Point mutations in a minibinder against a Paenibacillus molybdopterin-binding domain protein

The target was an oxidoreductase molybdopterin-binding domain-containing protein from Paenibacillus.

Target sequence: MAKEIEIRQQRRGVRAAAPESLSARMMAEQAGAVFPLLERVPDGSGEAFGLIDWHRGWLEQAAAAGREDVVAAPTHVKVVADDRFEAVISWREAAQAAFLFAREGVPLEREGPLRLYVPDGSSKCLNVKRVVSLTLLEEPELGGDAAYGFKSDFSPEDLRKRR

Starting binder sequence: MTEQEAIEIADELDRLVREAYQSGPYVKGAFDFLAENVRSPQEVIDIAKYSNKASRQVLRHIFENTDWPGGEEIEFDFDALFNQ

Modelled complex:
């Protein structure tokens, strides 16, 4: 079974509304335009939708449902992979970001449910496989530089040499 | 990769991970260092043998998330390394 993606929102450090879960297909439908990844990523393969297109479609559905507690003007996006790797990217740097969600019409397996690509991004590490969570951030005081990695939860023993 | 090269990279990676732990919530520099210095999944394995547990988590992410040249893929049990 394909994993779903948790959609989260955060404004000025406060998480809004309970998270919602969407399938990759539902997100692609919300985006309203599916395109070959190659259009944004040299040598890319498979089918993708854009972050900006998805956010617009998601907002339209929220408005149709009368929801007012949505981040309409995010400053950043955060993605989390299933190994807990995180990337926080300014909306400006993520302007051309795309999510790969299928190959030849088939949902992703090892790379899925979504794979993020950030064309012209500051690091290849922003091309994140196995994305399972996306947070729309309205955090105007965050800087413009991308941040990524694991949150530090290691003990001193985890940092010691083992040889 | 030679054993000595793997040890040298593992030592630098351990240093970067320790510094990131002390100065911020993410280990971004460690990921950037590996992106510039590792070219195959076998090299990740070679380095991981000499790395601390925290660095092995970074190496595992790189192993699983990199599109290796020529589509090279190798099966490896990172959990065995964590258990010694």
């Amino acid at each position: 079974m394909a994993k779903e993606i948790e959609i989260r929102q955060q404004r000025r450090g406060v998480r809004a509304a309970a998270p919602e879960s969407l399938s990759a297909r539902m997100m692609a439908e919300q985006a309203g335009a599916v395109f070959p990844l190659l259009e944004r990523v040299p040598d890319g393969s498979g089918e993708a939708f854009g972050l900006i297109d998805w956010h617009r479609g998601w907002l339209e559905q929220a408005a149709a449902a009368g929801r007012e507690d949505v981040v309409a003007a995010p400053t950043h996006v955060k993605v989390v992979a299933d190994d807990r790797f995180e990337a926080v990217i300014s909306w400006r740097e993520a302007a051309q970001a795309a999510f790969l969600f299928a190959r030849e019409g088939v949902p992703l397996e090892r790379e899925g449910p979504l794979r993020l690509y950030v064309p012209d991004g500051s690091s290849k590490c922003l091309n994140v496989k196995r994305v399972v969570s996306l947070t729309l951030l309205e955090e105007p005081e965050l800087g413009g530089d991308a941040a990524y990695g694991f949150k530090s939860d290691f003990s001193p023993e985890d940092l010691r040499k083992r040889r | 990769m030679t054993e000595q090269e793997a040890i040298e990279i593992a030592d630098e990676l351990d240093r970067l991970v320790r510094e990131a732990y002390q100065s911020g919530p993410y280990v971004k520099g460690a990921f950037d260092f590996l992106a510039e210095n590792v070219r195959s999944p076998q090299e990740v394995i070679d380095i991981a043998k000499y790395s601390n547990k925290a660095s092995r988590q970074v190496l595992r992410h790189i192993f699983e998330n990199t599109d290796w040249p020529g589509g090279e893929e190798i099966e490896f049990d990172f959990d065995a390394l964590f258990n010694q």

All structures and binding outcomes described here were computed, and none was measured.

With F82D, the binder was predicted to bind the target more readily. Neither the phenylalanine nor the aspartate, in helix 5, made steady contact with the target, although the backbone of neighboring L81 gained a hydrogen bond to target R162. The benefit may therefore have been indirect. This variant became the best design so far.

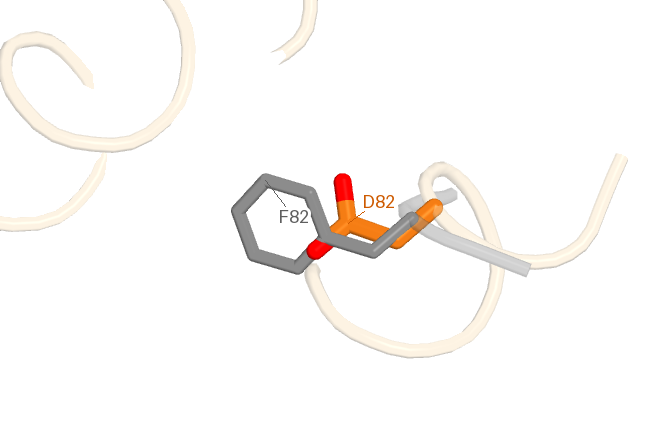
F82D, with no target residue near enough to draw; close-ups show the old side chain in gray, the new one in orange and target residues in blue. The close-ups each come from a single predicted structure, whose polar contacts are dashed; the text goes by what most predictions agree on, which may be fewer bonds.

K28V+F31Y appeared to hurt predicted binding and was discarded. In binder helix 2, V28 lay against target A147 and Y148 but lacked the backbone hydrogen bond that K28 had made with Y148. Y31 kept the phenylalanine's contacts with target F85, C125, G149 and F150 and added Y148. The lost bond or a hydroxyl in largely nonpolar surroundings could have been responsible, but the mutations were not separated.

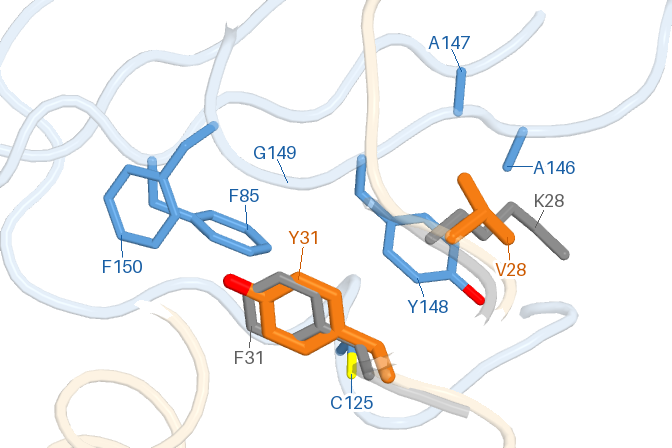
K28V+F31Y with target F85, C125 and A146 to F150.

Introducing E64N left the predicted affinity about the same. The helix 4 glutamate had formed a salt bridge with target R130 while sitting near the like charge of target D83. Asparagine removed both interactions, which may have offset each other, and preserved the backbone hydrogen bond to target K129. E64 was retained.

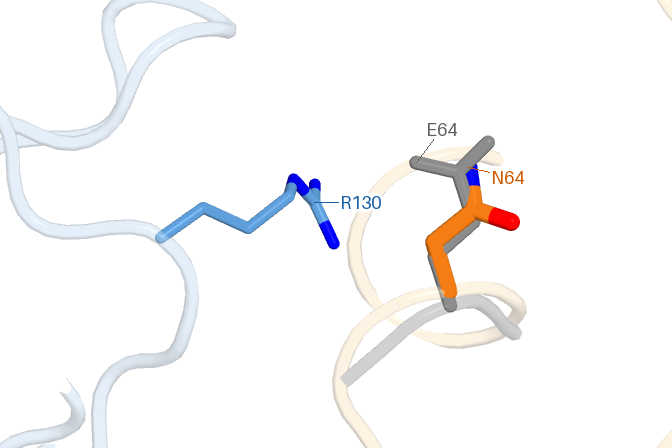
E64N with target R130.

Relative to the best design so far, G24N was predicted to disfavor complex formation, and it was dropped. This loop position had no steady target contact with either residue, though a salt bridge between binder D11 and target K161 disappeared. Glycine permits unusual backbone angles that the loop may have needed, but the local contacts did not explain the result.

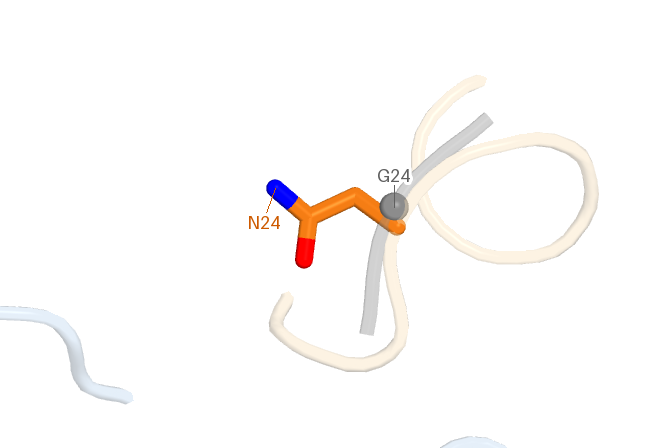
G24N, with no target residue near enough to draw.

Carrying P25E+A35D, the binder was expected to engage the target more readily. In the loop, P25 had only grazed target F150 and K151, and E25 grazed F150 alone. Position 35, in helix 2, had no steady contact before or after. Binder V27 newly rested against target F150, suggesting that the loop had settled differently, though neither mutation could be credited individually. Both were carried forward.

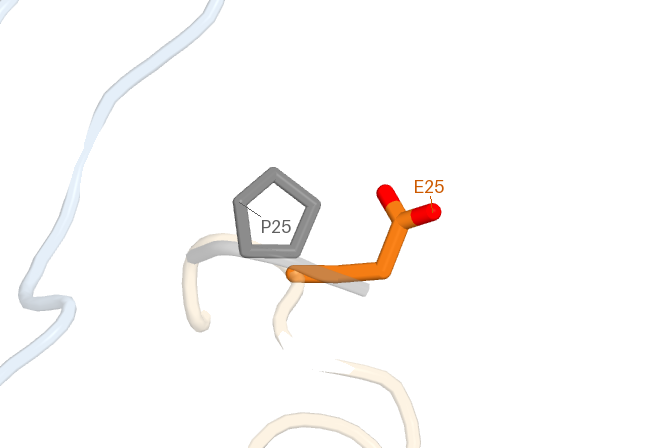
P25E, with no target residue near enough to draw.

Y26L+K28R seemed detrimental to binding in the model and was not kept. Leucine preserved the binder loop's packing along target A147 to K151 but lost the tyrosine's hydrogen bond and packing with target E86. R28 kept the lysine's contacts and added hydrogen bonds to target Y148 and the backbone of A146. Binder V27 also lost contact with target G149. This variant alone could not show which change mattered.

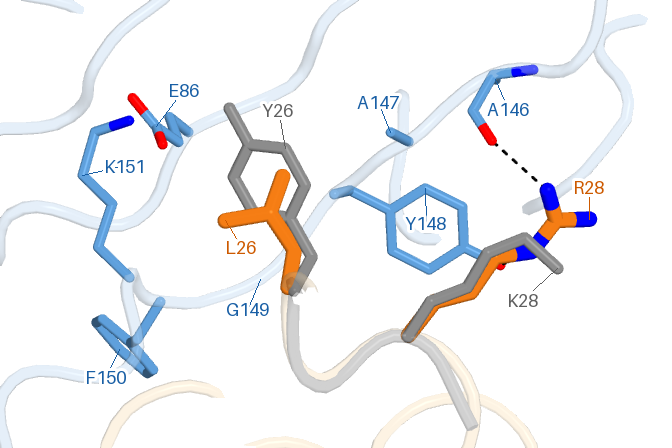
Y26L+K28R with target E86 and A146 to K151.

Introducing L59A maintained roughly the same computed affinity. Neither side chain at this helix 4 position contacted the target steadily. Elsewhere, binder A20 and E25 gained backbone hydrogen bonds to target S152, while binder H61 lost its packing with target F150, with no evident net effect. The leucine stayed.

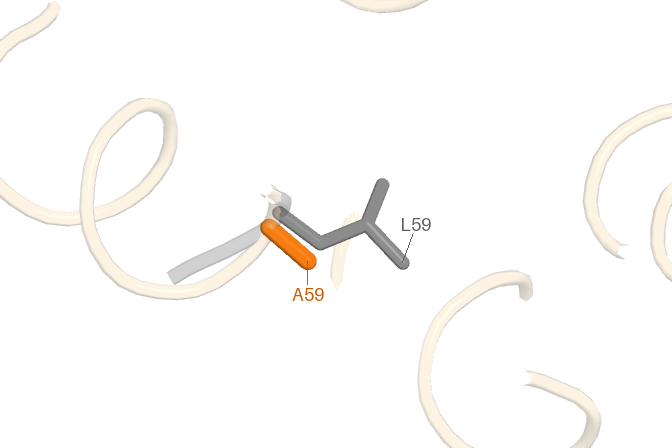
L59A, with no target residue near enough to draw.

Compared with the best design so far, V27T was predicted to favor complex formation. The loop valine had packed against target G149 and F150. Threonine is similar in shape but carries a hydroxyl, and it hydrogen-bonded to the backbone of F150 through both its side chain and its own backbone. Adjacent K28 also gained a hydrogen bond to the backbone of target A146. Satisfying the polar groups of this target loop plausibly explained the gain, and T27 was adopted.

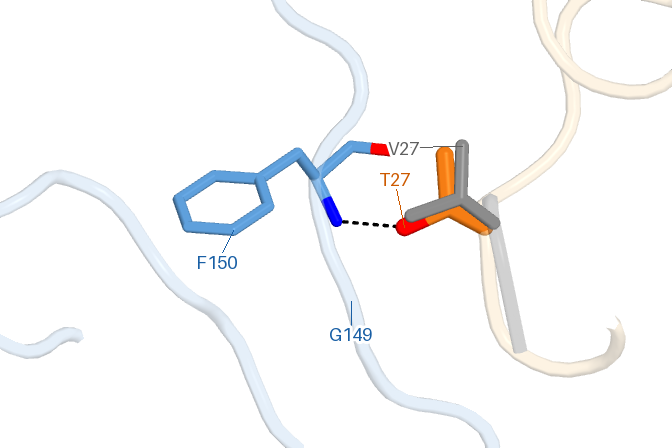
V27T with target G149 and F150.

With R15E, the binder was predicted to bind much as before. Position 15, in helix 1, had no steady target contact with either charge. Binder D11 gained a salt bridge to target R163 as binder D14 lost one to target K161, an apparently even exchange. The mutation was set aside.

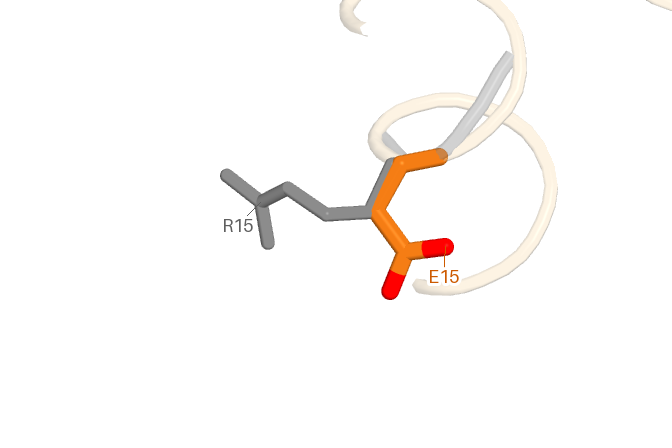
R15E, with no target residue near enough to draw.

Y26R seemed to matter little for predicted binding. Arginine replaced the tyrosine's hydrogen bond to target E86 with a salt bridge and still lay along target Y148 to K151. However, it lost contact with target V88 and A147 and brought positive charge near target K78 and K151, which may have canceled any benefit. Y26 remained.

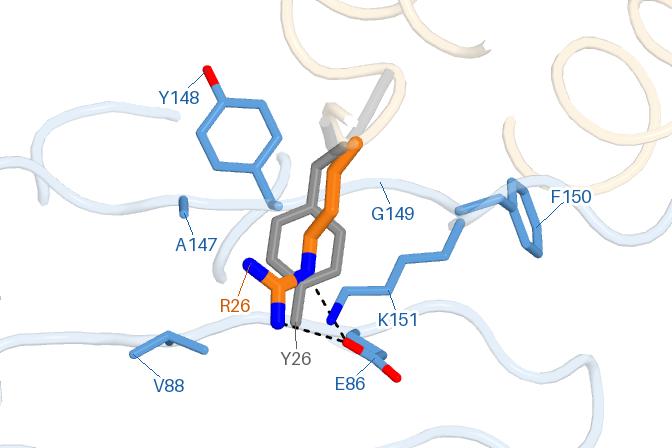
Y26R with target E86, V88 and A147 to K151.

Introducing K28R alone kept the modelled affinity essentially level. Arginine reproduced the lysine's hydrogen bond to the backbone of target A146, its backbone pairing with Y148 and its packing against that residue. An additional hydrogen bond to Y148 brought no clear advantage, so either long, basic side chain seemed suitable. K28 was kept.

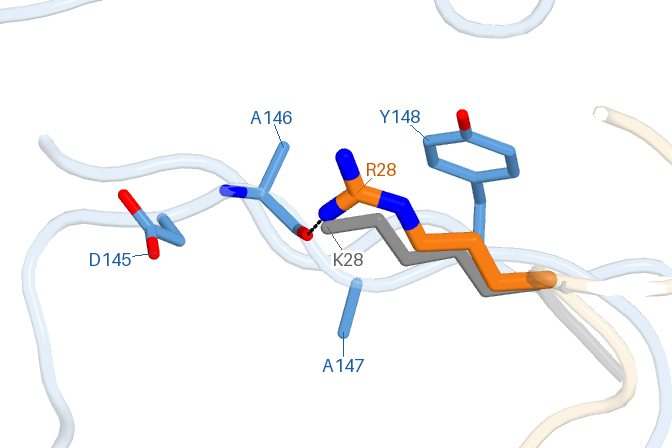
K28R with target D145 to Y148.

Against the best design so far, A54S+E73D was predicted to leave complex formation largely unaffected. Like alanine, S54 in helix 4 touched target F154 and shared a backbone hydrogen bond with target D158. Loop position 73 had no steady contact with either acidic residue. These conservative mutations preserved the local interactions and were not carried forward.

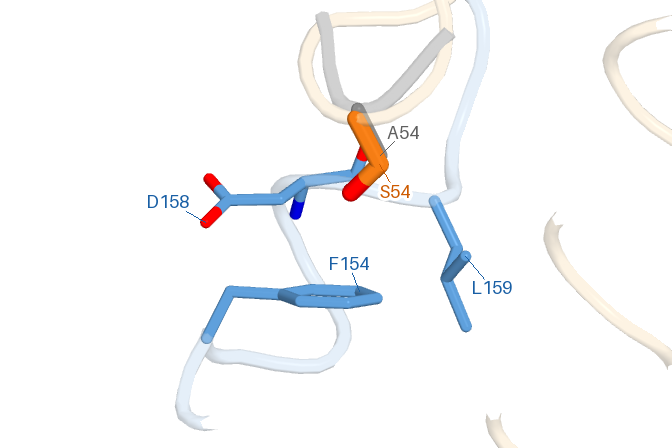
A54S with target F154, D158 and L159.

Bearing A54I, the binder was expected to bind about as readily as before. The larger side chain still met target F154, but the backbone hydrogen bond to target D158 was lost. The site thus appeared to tolerate extra nonpolar bulk without rewarding it, and alanine was retained.

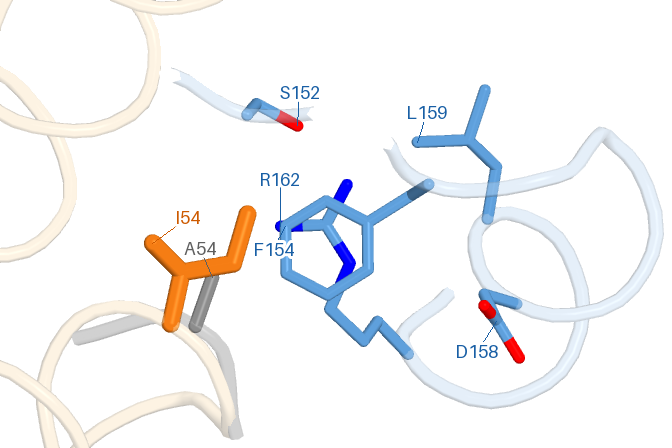
A54I with target S152, F154, D158, L159 and R162.

Y26L alone appeared neutral for computed binding and was not adopted. Leucine gave up the hydrogen bond to target E86 and the contact with V88, yet packed against E86 and target A147 to K151. The tyrosine hydroxyl therefore seemed dispensable. Both halves of the unfavorable Y26L+K28R pair had now been tolerated singly, but in a binder containing T27, so the earlier penalty could have reflected either the combination or the older loop.

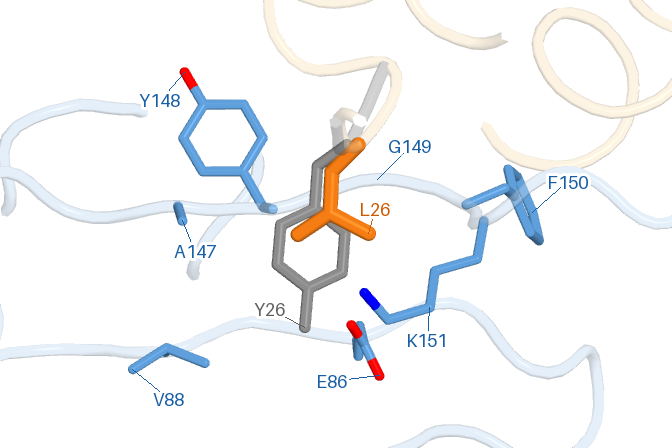
Y26L with target E86, V88 and A147 to K151.

Introducing E25M+Q57Y made little difference to the predicted affinity. M25, like the glutamate, only brushed target F150 and K151. In helix 4, Y57 lay against target F150 and F154, as the glutamine had. An aromatic ring might be expected to suit those phenylalanines, but it reached no new partner, and the pair was left out.

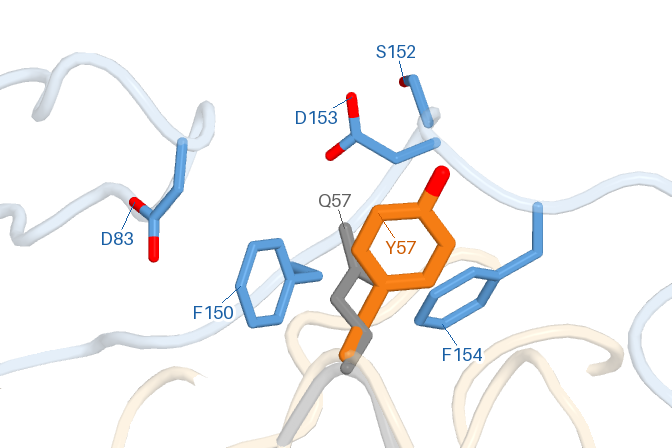
Q57Y with target D83, F150 and S152 to F154.

Relative to the best design so far, D11T+Y50V was predicted to leave complex formation about unchanged. D11 in helix 1 had formed a salt bridge with target K161, and the backbone of Y50 in helix 3 had hydrogen-bonded to the same lysine. Both replacements made only glancing contact with it, suggesting that these bonds contributed little. Neither mutation was kept.

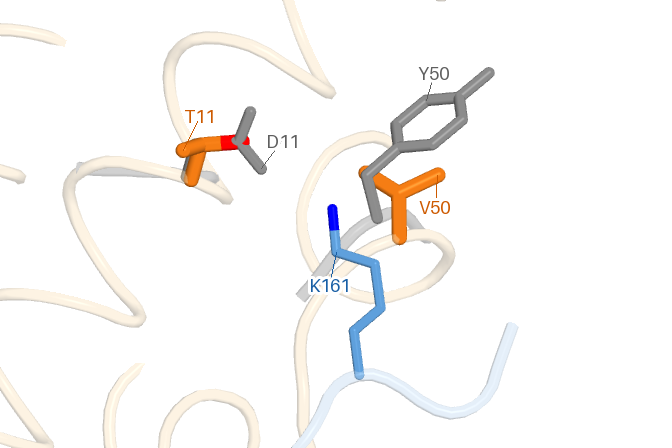
D11T+Y50V with target K161.

The best design overall was P25E+V27T+A35D+F82D. Its predicted binding was far better than that of the starting design, and its interface was modelled with confidence.

Final binder sequence: MTEQEAIEIADELDRLVREAYQSGEYTKGAFDFLDENVRSPQEVIDIAKYSNKASRQVLRHIFENTDWPGGEEIEFDFDALDNQ

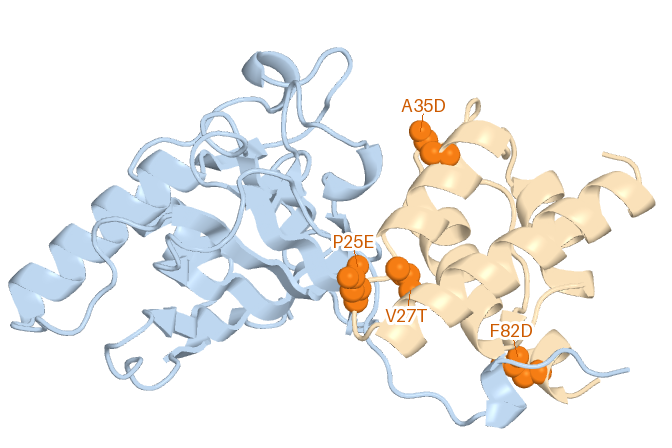
The final complex, with the target in pale blue, the binder in pale orange and side chains that differ from the start as orange spheres.

Taken together, the predictions favored a binder that followed the target's A146 to K151 loop closely and hydrogen-bonded to its backbone. Threonine was preferred to valine at binder position 27, and lysine or arginine suited position 28. Position 26 accepted tyrosine, leucine or arginine once T27 was present, each covering target Y148 to K151 and reaching E86. Binder F31 and H61 met target F85 and F150, while binder Y21, A54 and Q57 surrounded target F154; bulkier residues at 54 and 57 offered no predicted gain. Binder N52 and K53 bonded to the backbone around target D158 and L159, although these positions, like 21 and 61, were never varied.

The predictions also favored aspartate at binder position 82 and the P25E+A35D pair, none of which made substantial direct contact, whereas the salt bridges from binder positions 11 and 64 appeared expendable. They argued against replacing binder G24 with asparagine, against K28V+F31Y, and against Y26L+K28R, at least while position 27 was valine.